The target was an SRPBCC domain-containing protein from Ilumatobacter sp.

Target sequence: MSAAGRAVSPVDVTTVVELTVEIDAPPAAVYDLWTTADGLCAWWGVAASVDVRVGGSIEVDIDGEHVMIGEFLELDPPHRLAMTFGWRDGELPPGASTVEVTFDPRAGGGTTVTLRHAGLPVDFVDSHVRGWAHFLGEPFHRAGSA

Starting antibody Fv, numbered sequentially along each chain: VH: QVQLVQSGAEVKKPGSSVKVSCKASGGSIIDFAISWVRQAPGQGLEWMGWIIPLYGVTNYAQKFQGRVIITADESSNTAYMELNSLKSEDTAVYYCAKRNIGYPETEEEEEERYRGIWGQGTMVTVSS VL: DIVLTQTPLSLPVSLGDQASISCRSSQSLGDLFGFSEFHWYLQKPGQSPKLLIYKVSNRASGVPDRFSGSGSGTDFTLKISRVEAEDLGVYFCSQKGLGSLTTFGAGTKLELK

All structures and binding effects were computed, not measured.

## Candidate 1

The substitution was F to A at light position 33, in CDR-L1. F33 lay against target W87, H128, G131, W132 and F135, and shared a backbone hydrogen bond with S127. The predicted consequence was greatly weakened binding. No reliable pose emerged, probably because a methyl group could not fill this aromatic pocket.

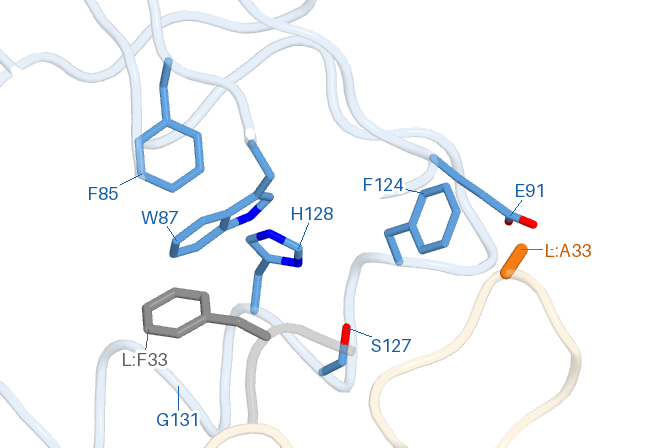
F to A at light position 33, overlaid on the parent's pose (old side chain gray, new orange), with target residues including W87 and H128 in blue. These views use one predicted model apiece and draw its polar contacts as dashes; the text counts only contacts that most of the models share.

## Candidate 2

Four light positions changed: L to K at 32, K to L at 55, G to L at 97 and L to G at 98. L32 rested on target R130, G131 and H134, and L98 on I62, H66 and F135. G97 grazed D63, and K55 had no stable contact. The predicted effect on binding was strongly negative. The complex could not be placed reliably. Losing both leucines' nonpolar contacts was a plausible cause, though neither was tested alone.

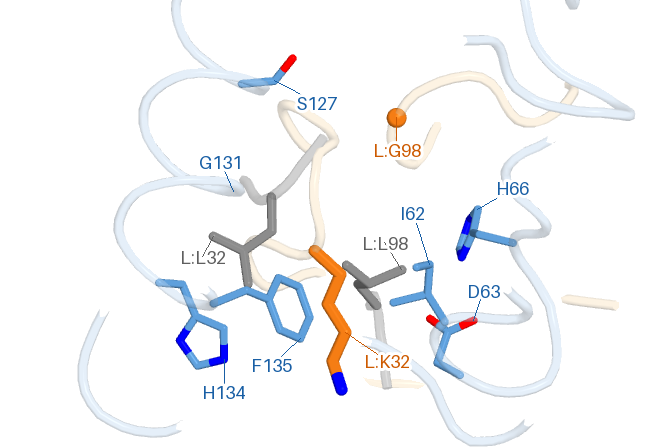
L to K at light position 32 and L to G at 98, with target I62, H66, H134 and F135.

## Candidate 3

The substitution was Y to E at heavy position 103, in CDR-H3, where tyrosine leaned on target R88 and D89. Predicted engagement with the target intensified, and this candidate became the parent. E103 kept contact with R88 and formed a salt bridge to it, which apparently outweighed repulsion from D89. Heavy R113 also moved its salt bridge from target D89 to E65.

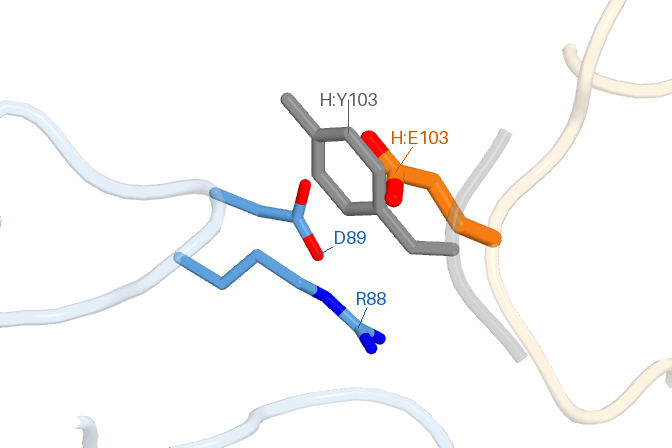
Y to E at heavy position 103, with target R88 and D89.

## Candidate 4

Heavy position 103 went from E back to Y, alongside light D to Y at 31, L to F at 32 and F to M at 33. E103 had paired with target R88 and D31 with R130, while L32 and F33 occupied the surface around G131. My guess from the modelling was that binding weakened greatly. The pose shifted: F32 took over target W87, S127 and H128, M33 moved to H66 and W87, and both salt bridges disappeared. The rearranged loop presumably fitted less well.

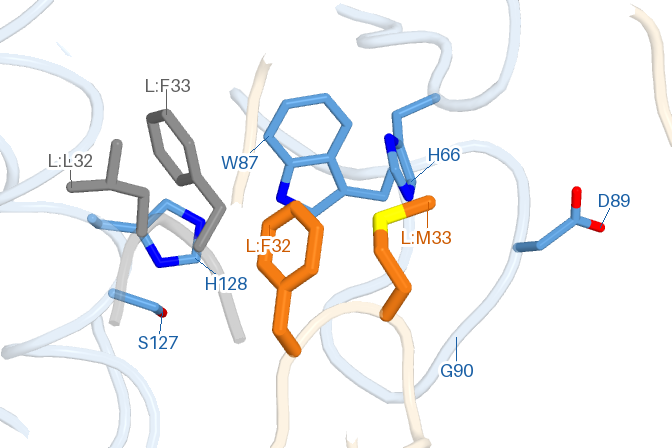
L to F at light position 32 and F to M at 33, with the parent overlaid on the new pose, near target H66, W87 and H128.

## Candidate 5

Two light positions changed: G to N at 30 and K to T at 96. The G30 backbone hydrogen-bonded to target R130, and K96 formed a salt bridge with E65. With this pair included, the binder was expected to fall far below the parent. Both interactions vanished, as did the contacts of heavy I52 with target V46 and heavy I101 with G64. Either substitution could have contributed.

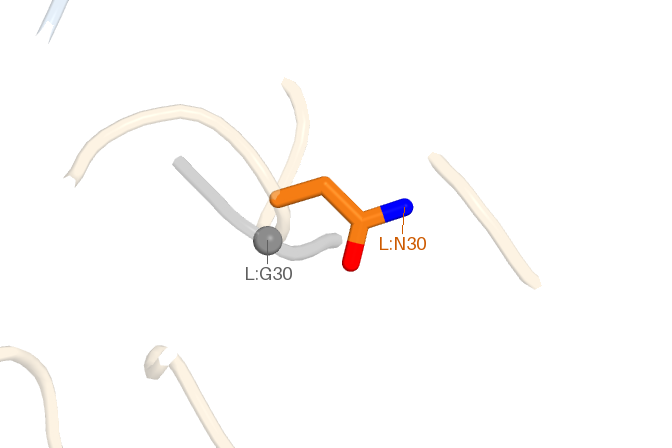
G to N at light position 30, with no target residue close enough to draw.

## Candidate 6

The substitutions were heavy D to N at 31 and P to V at 104, with light K to T at 96 and S to Q at 100. Only K96 had a firm partner, target E65, while S100 brushed D63 and E65. The computed consequence was weakened binding. Q100 remained peripheral, T96 lost E65, and heavy E103 lost its bridge to target R88. The missing charge pairs offered a likely explanation.

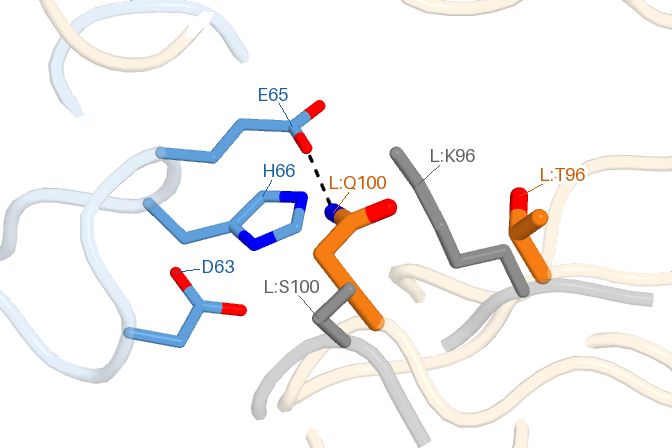
S to Q at light position 100 and K to T at 96, with target D63, E65 and H66.

## Candidate 7

Heavy N to D at 100 accompanied light G to T at 34, G to A at 97 and L to I at 98. The first three residues only skimmed target E65, S127 and D63, respectively, whereas L98 sat against I62, H66 and F135. The modelled effect on binding was strongly negative. No dependable pose was found. An acid near E65, lost glycine flexibility or isoleucine's different branching could each have interfered.

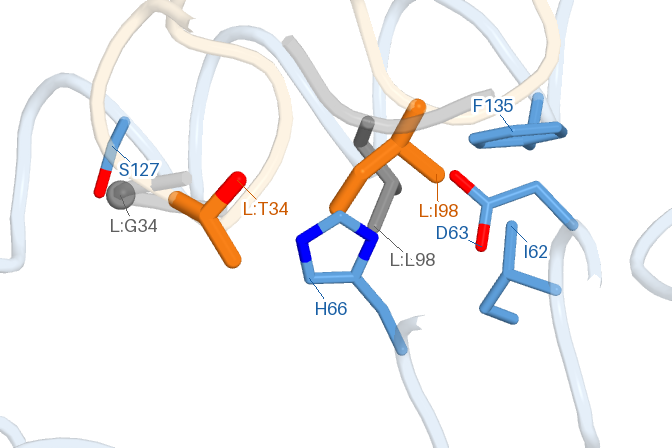
L to I at light position 98 and G to T at 34, with target I62, H66, S127 and F135.

## Candidate 8

Four light positions changed: F to W at 33, F to T at 35, G to F at 97 and S to L at 100. F33 filled the aromatic pocket, F35 covered target H66, W87 and G90, and the other two lay at the margin near D63. Predicted engagement faded sharply. The binding mode was unresolved. Tryptophan may have crowded the pocket while threonine left W87 less covered, but the causes could not be separated.

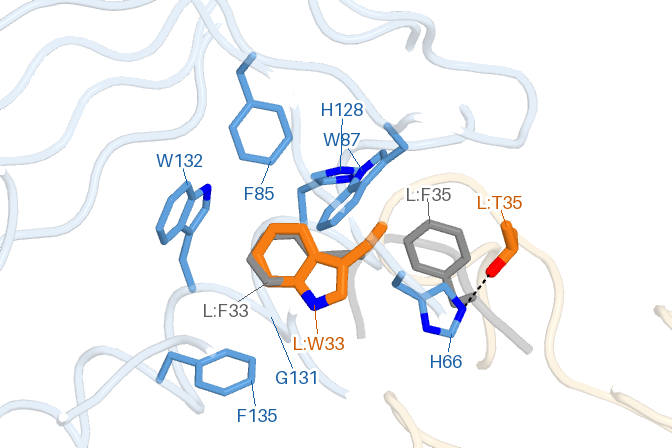
F to W at light position 33 and F to T at 35, with target H66, W87, W132 and F135.

## Candidate 9

Heavy E to T at 103 came with light L to D at 32, F to L at 33 and F to K at 35. E103 paired with target R88, and the light residues covered the patch spanning H66, W87 and H134. My reading of the prediction was that binding weakened greatly. No trustworthy pose formed. Putting charges at closely packed nonpolar positions was probably costly, as was shrinking F33.

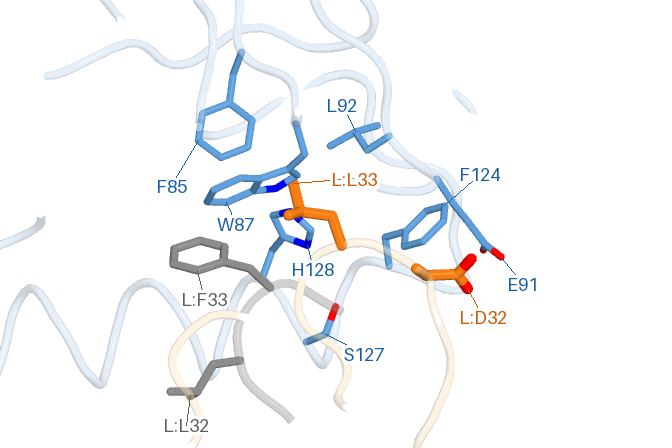
F to L at light position 33 and L to D at 32, overlaid on the parent's pose, with target F85, W87 and H128.

## Candidate 10

The substitution was R to Y at heavy position 99. R99 hydrogen-bonded to the backbone of target D63 and formed a salt bridge with E65. As long as tyrosine was included, the binder was predicted to underperform the parent by a wide margin. Its placement became uncertain, suggesting that this acidic loop favored a long, positively charged side chain.

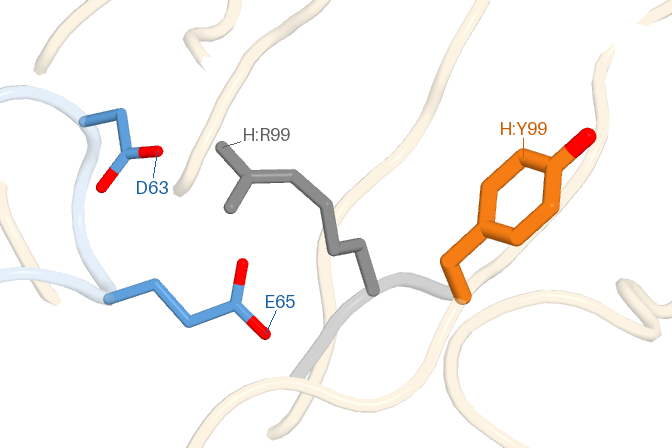
R to Y at heavy position 99, with target D63 and E65.

## Candidate 11

The substitution was K to G at light position 96, whose lysine paired with target E65. The predicted consequence was greatly weakened binding. No pose could be assigned with confidence. Like the threonine tried earlier, glycine removed the positive charge, and it may also have loosened CDR-L3.

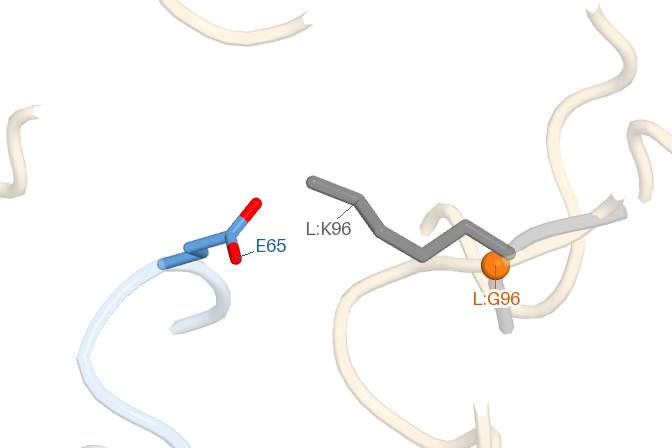
K to G at light position 96, overlaid on the parent's pose, with target E65.

## Candidate 12

Position 30 changed in both chains: heavy I to N and light G to N. Heavy I30 had no lasting contact, and light G30 made a backbone hydrogen bond to target R130. The computed effect on binding was strongly negative. That bond survived, but heavy I52 left target V46 and heavy I101 left G64. Contacts at the substituted positions did not explain the drop.

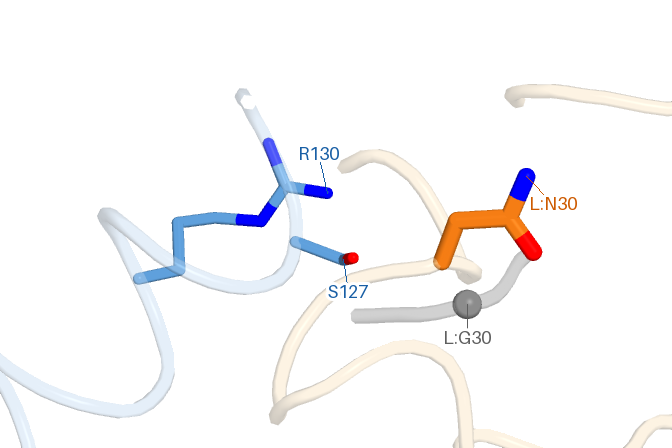
G to N at light position 30, with target S127 and R130.

## Candidate 13

Two light CDR-L3 positions changed: G to L at 99 and S to G at 100. G99 made a backbone hydrogen bond to target D63, and S100 grazed D63 and E65. Predicted engagement intensified, and this candidate became the parent. L99 kept the hydrogen bond and reached target H134 and F135. Heavy W50 and I52 gained contact with D63, although heavy R99 lost its hydrogen bond there. The added hydrophobic burial probably helped, but glycine's share was not isolated.

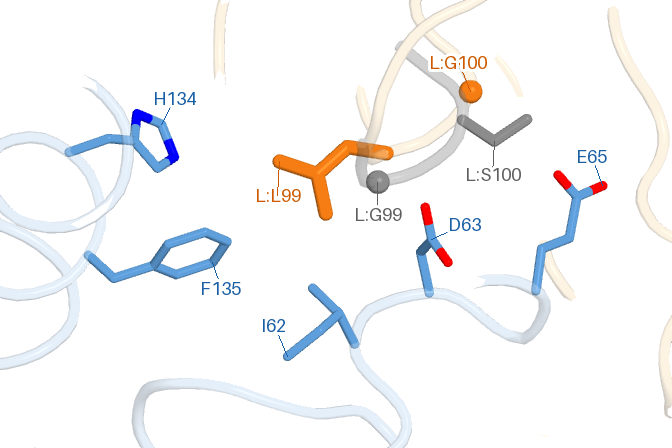
G to L at light position 99 and S to G at 100, with target D63, H134 and F135.

## Candidate 14

The substitutions were heavy I to N at 30, G to D at 56 and P to V at 104, with light G to N at 30. Only light G30 had a steady contact, its backbone bond to target R130. My guess from the modelling was that binding strengthened, and this candidate became the parent. Light N30 lost that bond and heavy V104 just reached target D89. Heavy R99 and I101 regained target D63 and G64, while heavy W50 and I52 left D63. These exchanges did not clearly explain the gain. Both asparagines had fared badly in candidate 12, so their effect seemed to depend on context.

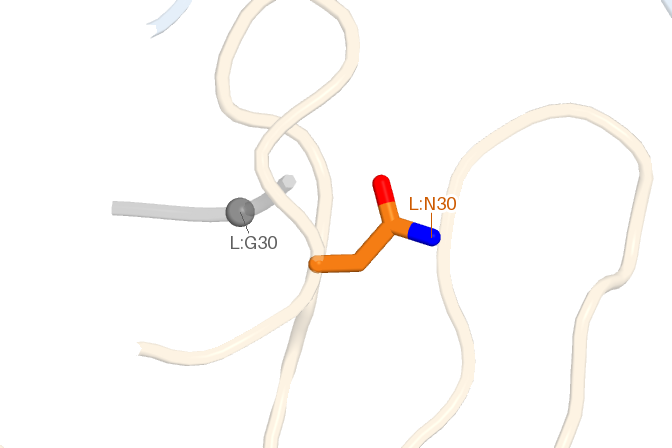
G to N at light position 30, with no target residue within drawing range.

## Candidate 15

The substitution was R to H at heavy position 99, where arginine again held target D63 and E65. With histidine included, the binder was expected to underperform the parent. H99 made no stable contact, and renewed contacts of heavy W50 and I52 with target D63 did not compensate. Histidine, shorter and mostly neutral, probably shared tyrosine's inability to pair with E65.

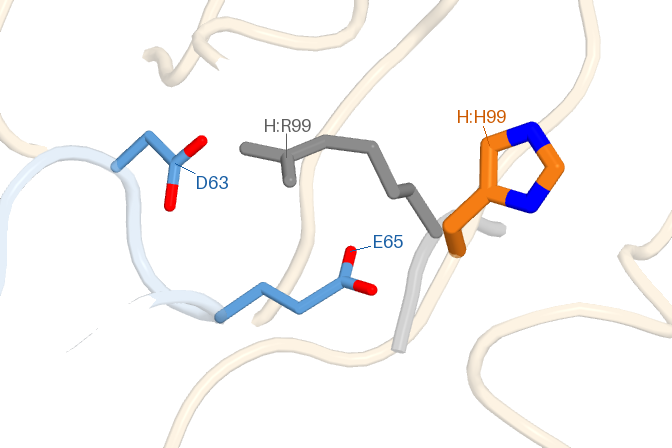
R to H at heavy position 99, with target D63 and E65.

## What the predictions favored

Candidate 14, which carried forward the substitutions of candidates 3 and 13, was best overall. It was predicted to bind far better than the start, with a confidently modelled interface.

Final sequence: VH: QVQLVQSGAEVKKPGSSVKVSCKASGGSINDFAISWVRQAPGQGLEWMGWIIPLYDVTNYAQKFQGRVIITADESSNTAYMELNSLKSEDTAVYYCAKRNIGEVETEEEEEERYRGIWGQGTMVTVSS VL: DIVLTQTPLSLPVSLGDQASISCRSSQSLNDLFGFSEFHWYLQKPGQSPKLLIYKVSNRASGVPDRFSGSGSGTDFTLKISRVEAEDLGVYFCSQKGLLGLTTFGAGTKLELK

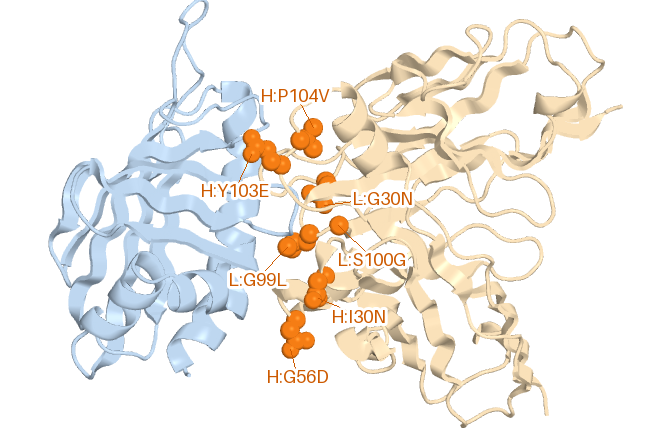
The final complex, with the target pale blue, the binder pale orange and side chains differing from the start as orange spheres.

The predictions favored phenylalanine at light 33, in the pocket lined by target W87, H128, W132 and F135. Around it sat light F35 against target H66 and W87, and leucines at light 32, 98 and 99 covering target I62, H134 and F135 between them. Heavy I52, Y55 and V57 added nonpolar contact at target V46.

Target E65 favored positive partners, supplied by heavy R99, heavy R113 and light K96. Near target R88, glutamate was preferred to tyrosine at heavy 103, although its salt bridge was absent from the final model.

The clearest things to avoid were shrinking light F33 and removing the charge at heavy 99 or light 96. Placing charges on the nonpolar light-chain patch also looked unfavorable, though that evidence came only from combined substitutions.